Reading the interface of a minibinder for a Campylobacter monooxygenase

The target is an antibiotic biosynthesis monooxygenase from Campylobacter, or possibly one domain of it. Its site combines helices, strands and a connecting loop.

Target sequence: MIVVMNKFNIKNEFVDEFIERWKNRNSYLSSVDGFVEFHLLKASPETNYCVVSSFVKWQNFKSFENWTKSNEFKKAHANAGETAHMHFKNANLEIYEVVI

The starting binder, a helical design of 94 residues: MRRRRREEEIEELVPELIEKMRNLLEQLQGFSSRRSFSKIEQILPARFKIWASELVARLELKGFSEEEIEEVKERIKEEYKEMLREFERRLRRR

Predicted complex (target, then binder):
Amino acid sequence: MIVVMNKFNIKNEFVDEFIERWKNRNSYLSSVDGFVEFHLLKASPETNYCVVSSFVKWQNFKSFENWTKSNEFKKAHANAGETAHMHFKNANLEIYEVVI
Amino acid sequence: MRRRRREEEIEELVPELIEKMRNLLEQLQGFSSRRSFSKIEQILPARFKIWASELVARLELKGFSEEEIEEVKERIKEEYKEMLREFERRLRRR
């Protein structure tokens, strides 16, 4: 199993709005083969931003790879620029193997 | 003055994007067979498209012209390709 985290650095004043947009976006992931679970995570705020991260668990790396090629992925990212004003700095992607 | 500030913004954002792409490339290498480039080739372009789009949107918010944005797009494409060539050379170095 693997975990993929997409870590966003959100200006503190936009954190609630950013989370609300995630709640109202569709759940394309629930229909994707090899999807295990999803969480949206919020860290303690820094001075100028708060980390808000998607957490997605996949059965294996192949399932994650297939997701990135899928129409569902394209739909989920079609409006990538619409929240540009909310970001303090660029997002970061982290990939982990589940070892226990 | 506006041009100087805009040039400083570009010099911050472009290297930041490329470093993020390099970090992702290194992570993906850790999950694929050490000699295989194929998984990197499938995931990296999808993320590059997304992150480049976000950088462009940020430049639009700051009032950059279409011409300035096109110059940045060409620069980030060139630097991304160079990053990939550097990585490929590293794989062959063995």
């Amino acid at each position: 199993m693997i975990v993929v985290m997409n870590k966003f650095n959100i200006k503190n004043e936009f954190v609630d709005e950013f989370i609300e947009r995630w709640k109202n976006r569709n759940s394309y992931l629930s229909s994707v083969d090899g999807f295990v679970e999803f969480h949206l995570l919020k860290a303690s705020p820094e001075t100028n931003y708060c980390v808000v991260s998607s957490f997605v668990k996949w059965q294996n790396f192949k399932s994650f790879e297939n997701w990135t090629k899928s129409n569902e992925f394209k739909k989920a990212h079609a409006n990538a620029g619409e929240t540009a004003h909310m970001h303090f700095k660029n997002a970061n992607l982290e990939i982990y193997e589940v070892v226990i | 003055m506006r041009r100087r500030r805009r040039e400083e913004e570009i010099e911050e954002l472009v290297p930041e994007l490329i470093e993020k792409m390099r970090n992702l490339l290194e992570q993906l290498q850790g999950f694929s067979s050490r000699r295989s480039f194929s998984k990197i080739e499938q995931i990296l372009p999808a993320r590059f498209k997304i992150w480049a789009s976000e950088l462009v949107a940020r430049l639009e918010l700051k009032g950059f012209s279409e011409e300035e944005i096109e110059e940045v797009k060409e620069r980030i494409k060139e630097e991304y390709k160079e990053m990939l060539r550097e990585f490929e050379r590293r794989l062959r170095r063995r």

Binder helix 1 runs along target N90 to E97, while helix 2 lies against the target's helical residues from F61 to H85. All structures and outcomes here are computed, with no affinity measurements behind them. Each mutant is made from the best design so far, called the reference, and only improvements carry forward.

1. Binder I76, in helix 3, has no lasting target contact. What does I76L do to affinity? Prediction: Nothing meaningful. Leucine also stays clear of the target, so this conservative substitution probably has little to act on.

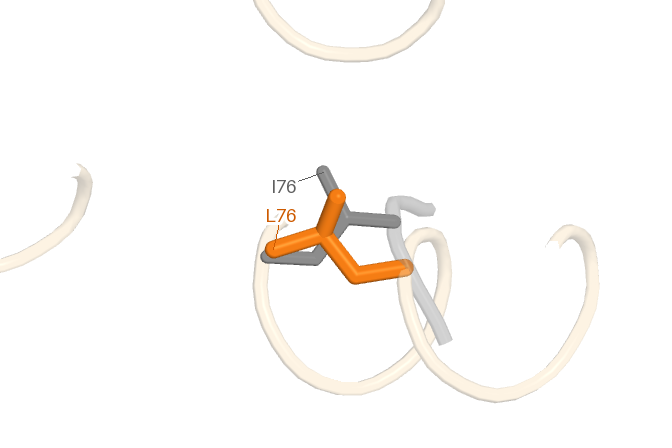
I76L has no target residue near enough to draw; close-ups show old side chains in gray, new ones in orange and target residues in blue. Only one of the repeated predictions is pictured each time, with dashes for its possible hydrogen bonds; the text goes by what most predictions agree on, which may be fewer bonds.

2. Binder L17, in helix 1, only grazes target N90. Is binding tighter, looser or the same with L17I? Prediction: Much looser. No reliable bound arrangement emerges. So slight a contact hardly explains this; leucine's shape may matter for the binder's own packing.

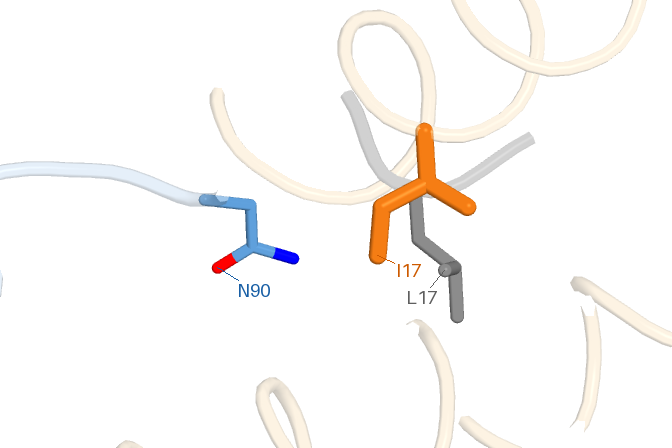
L17I beside target N90.

3. Binder E16 rests on target N90, K39 on target F61 and E54 on target A80, while Q42 meets target E65 and hydrogen-bonds to K69. Does combining E16R, K39Q, Q42I and E54Y improve on the reference? Prediction: No, a step backward. The binder's placement becomes uncertain. Isoleucine cannot make glutamine's hydrogen bond, though any of the substitutions could be responsible.

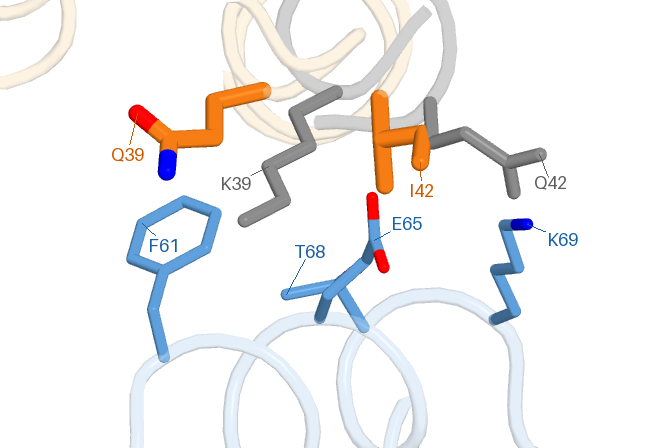
Q42I and K39Q with target F61, E65, T68 and K69.

4. Binder L61, in helix 2, lies against target A84 and H85. Does the L61A mutant hold on more tightly? Prediction: Seemingly not; its grip loosens greatly. It finds no convincing position, perhaps because alanine is too short to cover that patch.

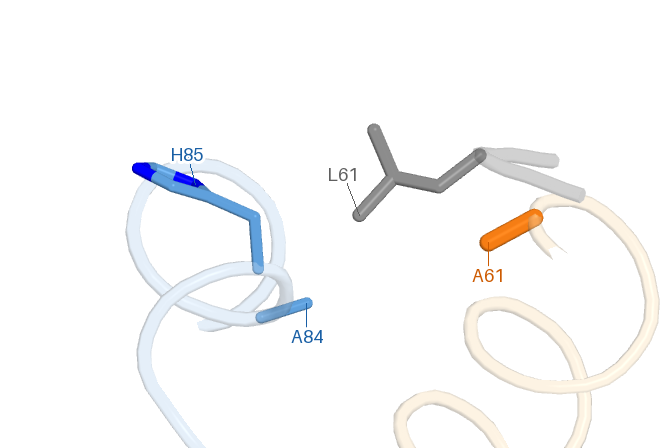
L61A with target A84 and H85.

5. Binder L17 brushes target N90, L25 has no regular target partner, and E54 touches target A80. Do L17I, L25Q and E54I weaken the interaction? Prediction: Yes, severely. The complex is poorly defined. L17I was damaging alone and may suffice to explain this, leaving the other substitutions unjudged.

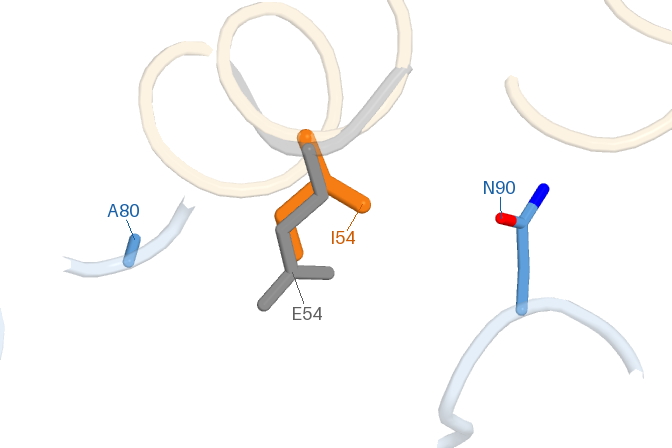
E54I, overlaid on the reference pose, with target A80 and N90.

6. Binder S32, in a loop, and P45, in helix 2, lack steady target contacts; I50 meets target F73 and H77, and E54 meets target A80. What do S32L, P45G, I50V and E54I do to affinity? Prediction: They raise it, and this mutant becomes the reference. L32 reaches target F61, V50 and I54 keep their predecessors' partners, and binder Q42 gains a hydrogen bond to target T68. Binder K39 now lies against target E65, near K62. Added hydrophobic contact and removal of a helical proline could both help, but neither is tested alone.

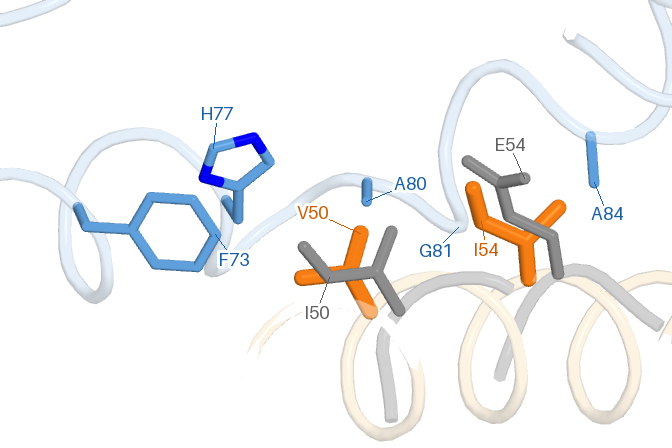
I50V and E54I with target F73, H77, A80, G81 and A84.

7. Binder E16 hydrogen-bonds to target N90, and F31 nestles among target I2, F61, I95, Y96 and E97. Binder L32 and A57 touch target F61 and G81, respectively. What is your verdict on E16W, F31M, L32E and A57G: tighter, looser or the same? Prediction: Far looser. No clear binding mode remains. Losing an aromatic ring and adding charge beside a largely hydrophobic patch are plausible causes.

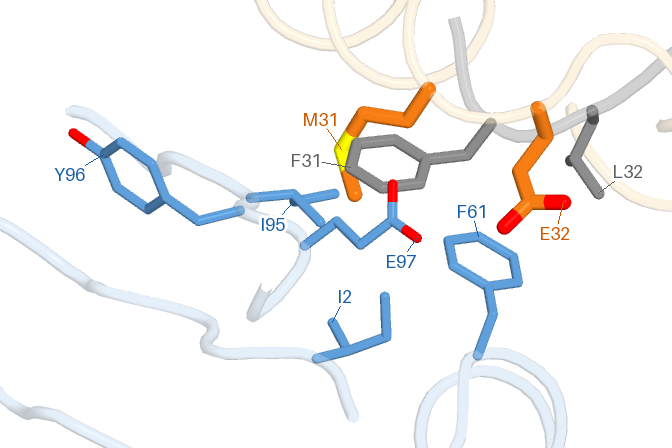
F31M and L32E, on the reference pose, with target I2, F61, I95, Y96 and E97.

8. Binder L28, in helix 1, presses against target F61. Is L28G an improvement on the reference? Prediction: No, a large step backward. The mutant cannot be placed reliably. Glycine offers the aromatic ring no side chain and may also destabilize the helix.

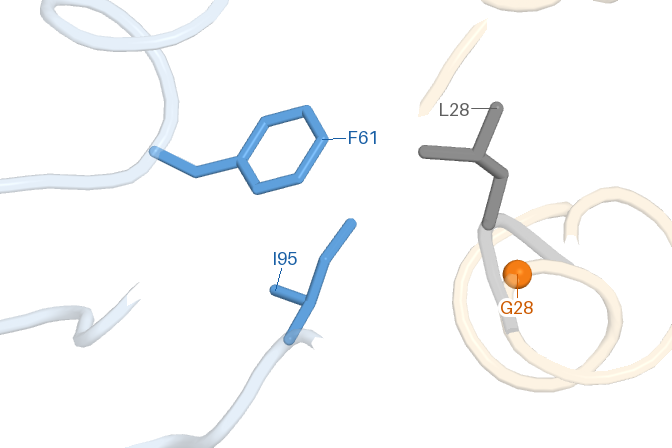
L28G, on the reference pose, with target F61 and I95.

9. Binder R58, in helix 2, skims target A84 and N90. Does R58I give a firmer hold? Prediction: Seemingly not; the grip loosens sharply. Isoleucine retains only the faint contact with target A84. That small change explains little, though arginine's long polar reach may suit the nearby loop.

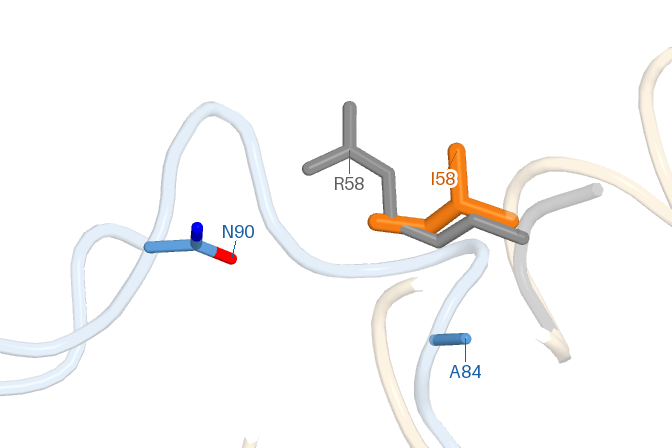
R58I with target A84 and N90.

10. Binder L17 grazes target N90, L24 covers target L93, and K39 meets target E65 near K62. Do L17F, L24P and K39S weaken the interaction? Prediction: Yes, greatly. The bound geometry is unresolved. Proline within helix 1 is a natural suspect because it interrupts backbone hydrogen bonding, but its effect is not isolated.

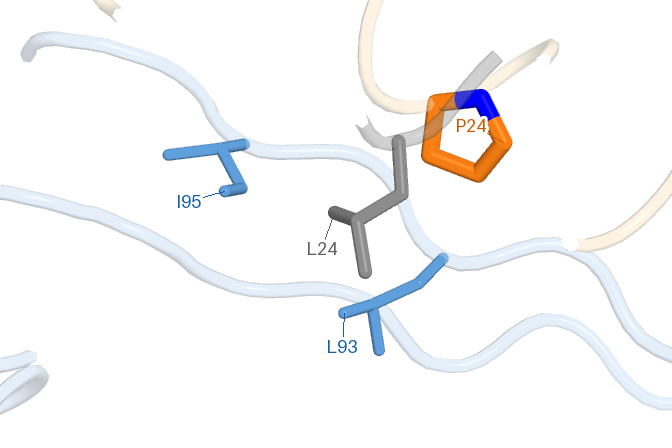
L24P, on the reference pose, with target L93 and I95.

11. Binder I43 sits against target F61, F64 and E65; binder L17 brushes target N90, and L61 covers target A84 and H85. What do L17D, I43T and L61M do to affinity? Prediction: They lower it steeply. No dependable complex emerges. Polar side chains at 17 and 43 may spoil hydrophobic packing within the binder or across the interface.

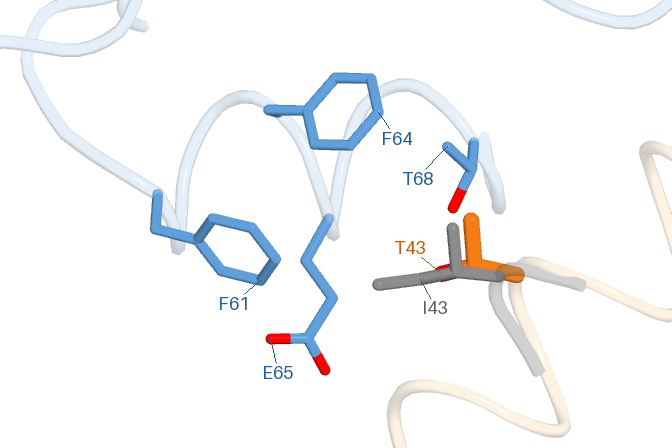
I43T, on the reference pose, with target F61, F64, E65 and T68.

12. Binder E16, L17 and K20 border target N90, with K20 hydrogen-bonding to the target's A91 backbone; binder F31 occupies the patch around target I95. Is binding tighter, looser or the same with E16Y, L17I, K20E and F31Y? Prediction: Much looser. The binder's position is unclear, and with L17I present again, the loss says little about the other substitutions.

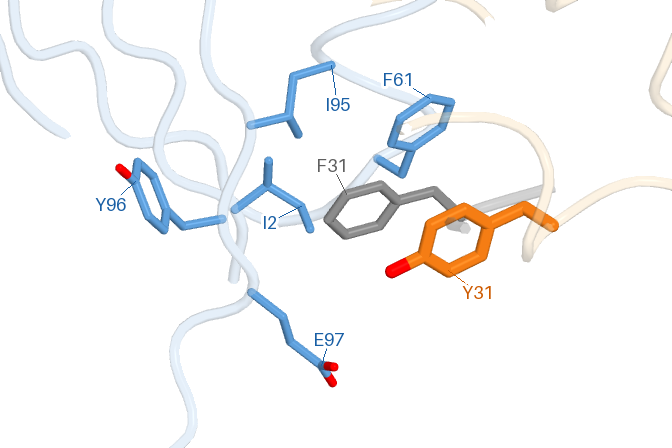
F31Y, on the reference pose, with target I2, F61, I95, Y96 and E97.

13. Along binder helix 2, V50 meets target F73 and H77, I54 meets target A80, and A57 meets target G81. Do V50A, I54V and A57V improve on the reference? Prediction: No, a major setback. No trustworthy placement results. Shrinking 50 and 54 could leave gaps, while enlarging 57 could crowd the target helix.

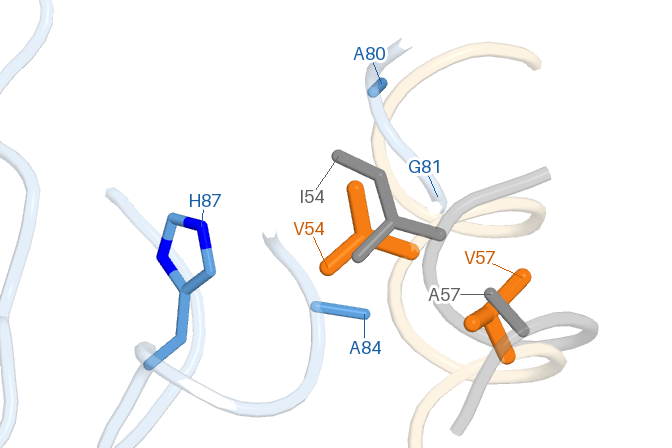
I54V and A57V with target A80, G81, A84 and H87.

14. Binder K39, in helix 2, touches target E65 near the like charge of target K62. Does the K39R mutant hold on more tightly? Prediction: Seemingly yes, and it becomes the reference. Arginine adds a salt bridge to target E65, although K62 remains close. Its broad charged group probably pairs with the carboxylate more readily than lysine's tip does.

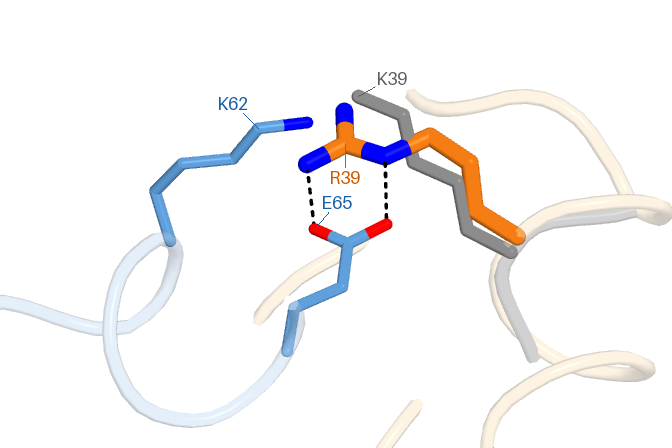
K39R with target K62 and E65.

15. Binder L17 now has no steady target contact. Binder F31 occupies the patch around target I95, R47 touches target F73, and L61 covers target A84 and H85. Do L17F, F31W, R47K and L61K weaken the interaction? Prediction: Yes, they weaken it. F17 grazes target N90, W31 adds target I2, K47 switches to target L93, and K61 adds a hydrogen bond to target H85. However, binder E16 loses its bond to target N90, and L24 leaves target L93. The larger rings may shift helix 1, costing more than the new contacts repay.

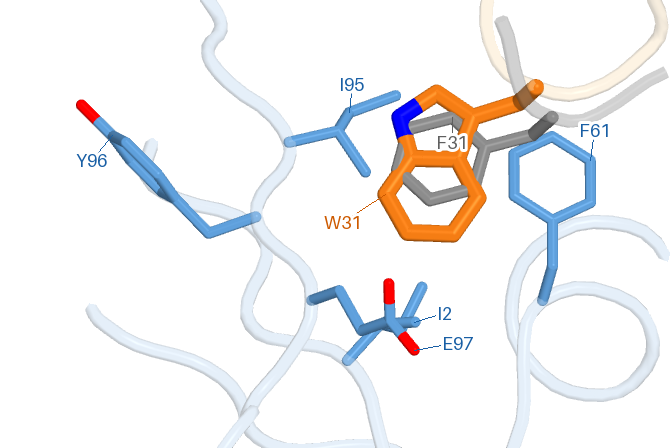
F31W with target I2, F61, I95, Y96 and E97.

16. Binder L61 still rests on target A84 and H85. What does L61F do to affinity? Prediction: It lowers it greatly. The mutant has no well-defined docking position. Since alanine also fares badly, this spot seems to need leucine's size and shape as well as a nonpolar surface.

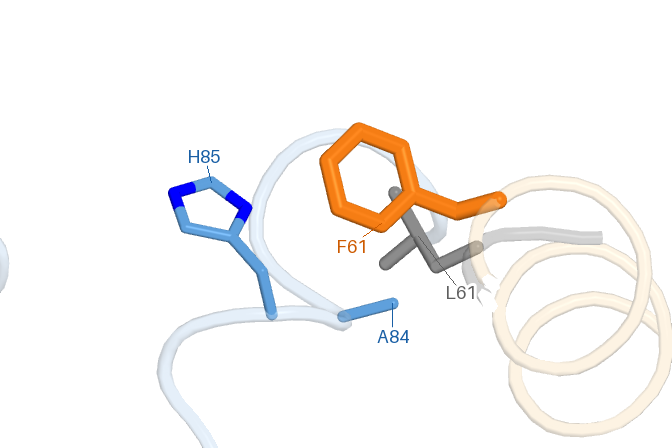
L61F, on the reference pose, with target A84 and H85.

17. Binder F31 contacts target F61 and I95 to E97, R39 pairs with target E65, and L61 meets target A84 and H85. Tighter, looser or the same with F31T, R39Y and L61Q? Prediction: Far looser. No credible arrangement appears, plausibly because the salt bridge and hydrophobic packing are given up together.

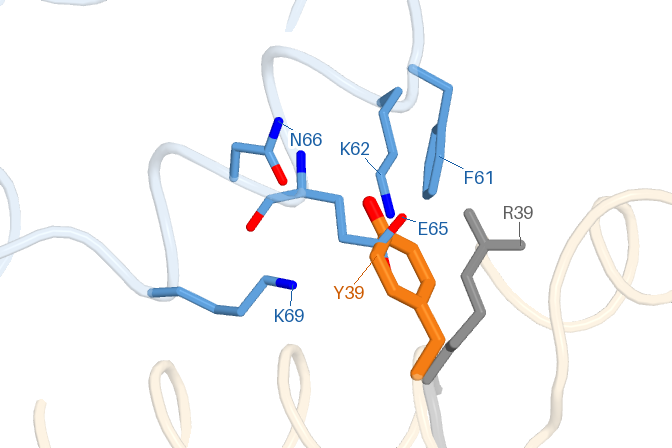
R39Y, on the reference pose, with target F61, K62, E65, N66 and K69.

18. Binder L13, in helix 1, just reaches target N90. Is L13M an improvement on the reference? Prediction: No, roughly equal, so leucine stays. Methionine makes no lasting target contact, while binder E16 settles against target N90. The position appears peripheral.

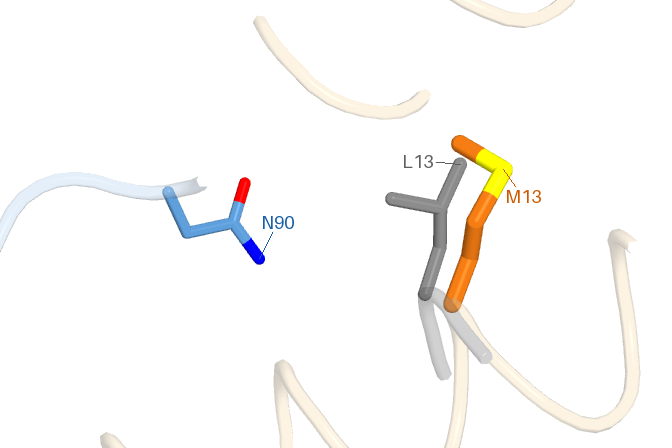
L13M beside target N90.

19. Binder K20 leans on target N90 and hydrogen-bonds to the A91 backbone; binder E9, in helix 1, and K81, in helix 3, lack steady target contacts. Do E9I, K20S and K81E give a tighter hold? Prediction: Seemingly yes, and this mutant becomes the reference. S20 hydrogen-bonds to target N90, N92 and the A91 backbone. Binder E16 now touches target K89 and bonds to the N90 backbone, and Q27 meets target E94. Compact serine may fit this polar stretch better, although I9 and E81, still off the interface, could contribute indirectly.

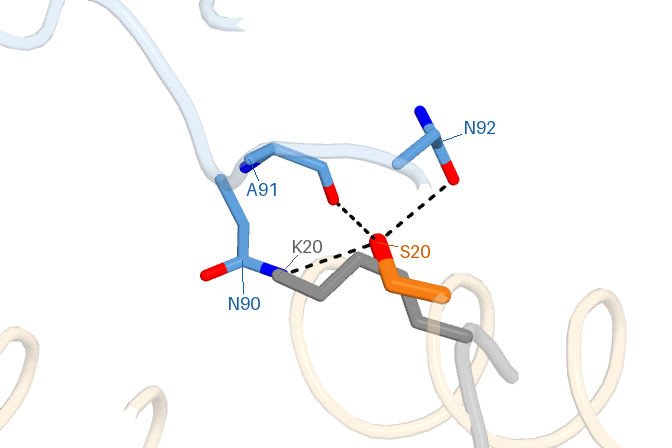
K20S with target N90, A91 and N92.

The best design is mutant 19, which carries E9I, K20S, S32L, K39R, P45G, I50V, E54I and K81E. It is predicted to bind far better than the start, with a confidently modelled interface.

Final sequence: MRRRRREEIIEELVPELIESMRNLLEQLQGFLSRRSFSRIEQILGARFKVWASILVARLELKGFSEEEIEEVKERIKEEYEEMLREFERRLRRR

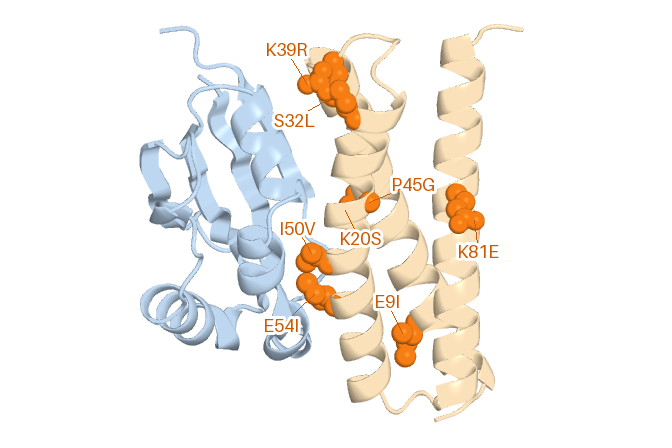
The final complex, with the target pale blue, the binder pale orange and side chains that differ from the start as orange spheres.

The predictions favor hydrophobic cover over target F61, L93 and I95, supplied by binder L24, L28, F31, L32, I43 and W51. Along the target's helices they favor closely matched sizes: binder V50 against target F73 and H77, I54 against target A80 and A84, small A57 opposite target G81, and L61 on target A84 and H85.

Around that cover, the favored polar side chains have specific partners. Binder S20 bonds to target N90 through N92, Q27 to the backbone of target L93 and I95, Q42 to target T68, and R58 to the backbone of target F88, while R39 forms a salt bridge with target E65. Among the gains, only K39R is tested alone.

The clearest things to avoid in the binder, according to the predictions, are glycine at 28, alanine or phenylalanine at 61, and isoleucine at 17 or 58, where even a faint starting contact does not make substitution safe. Proline in helix 1 and polar replacements in the hydrophobic cover also look unfavorable, though that evidence comes only from combined substitutions.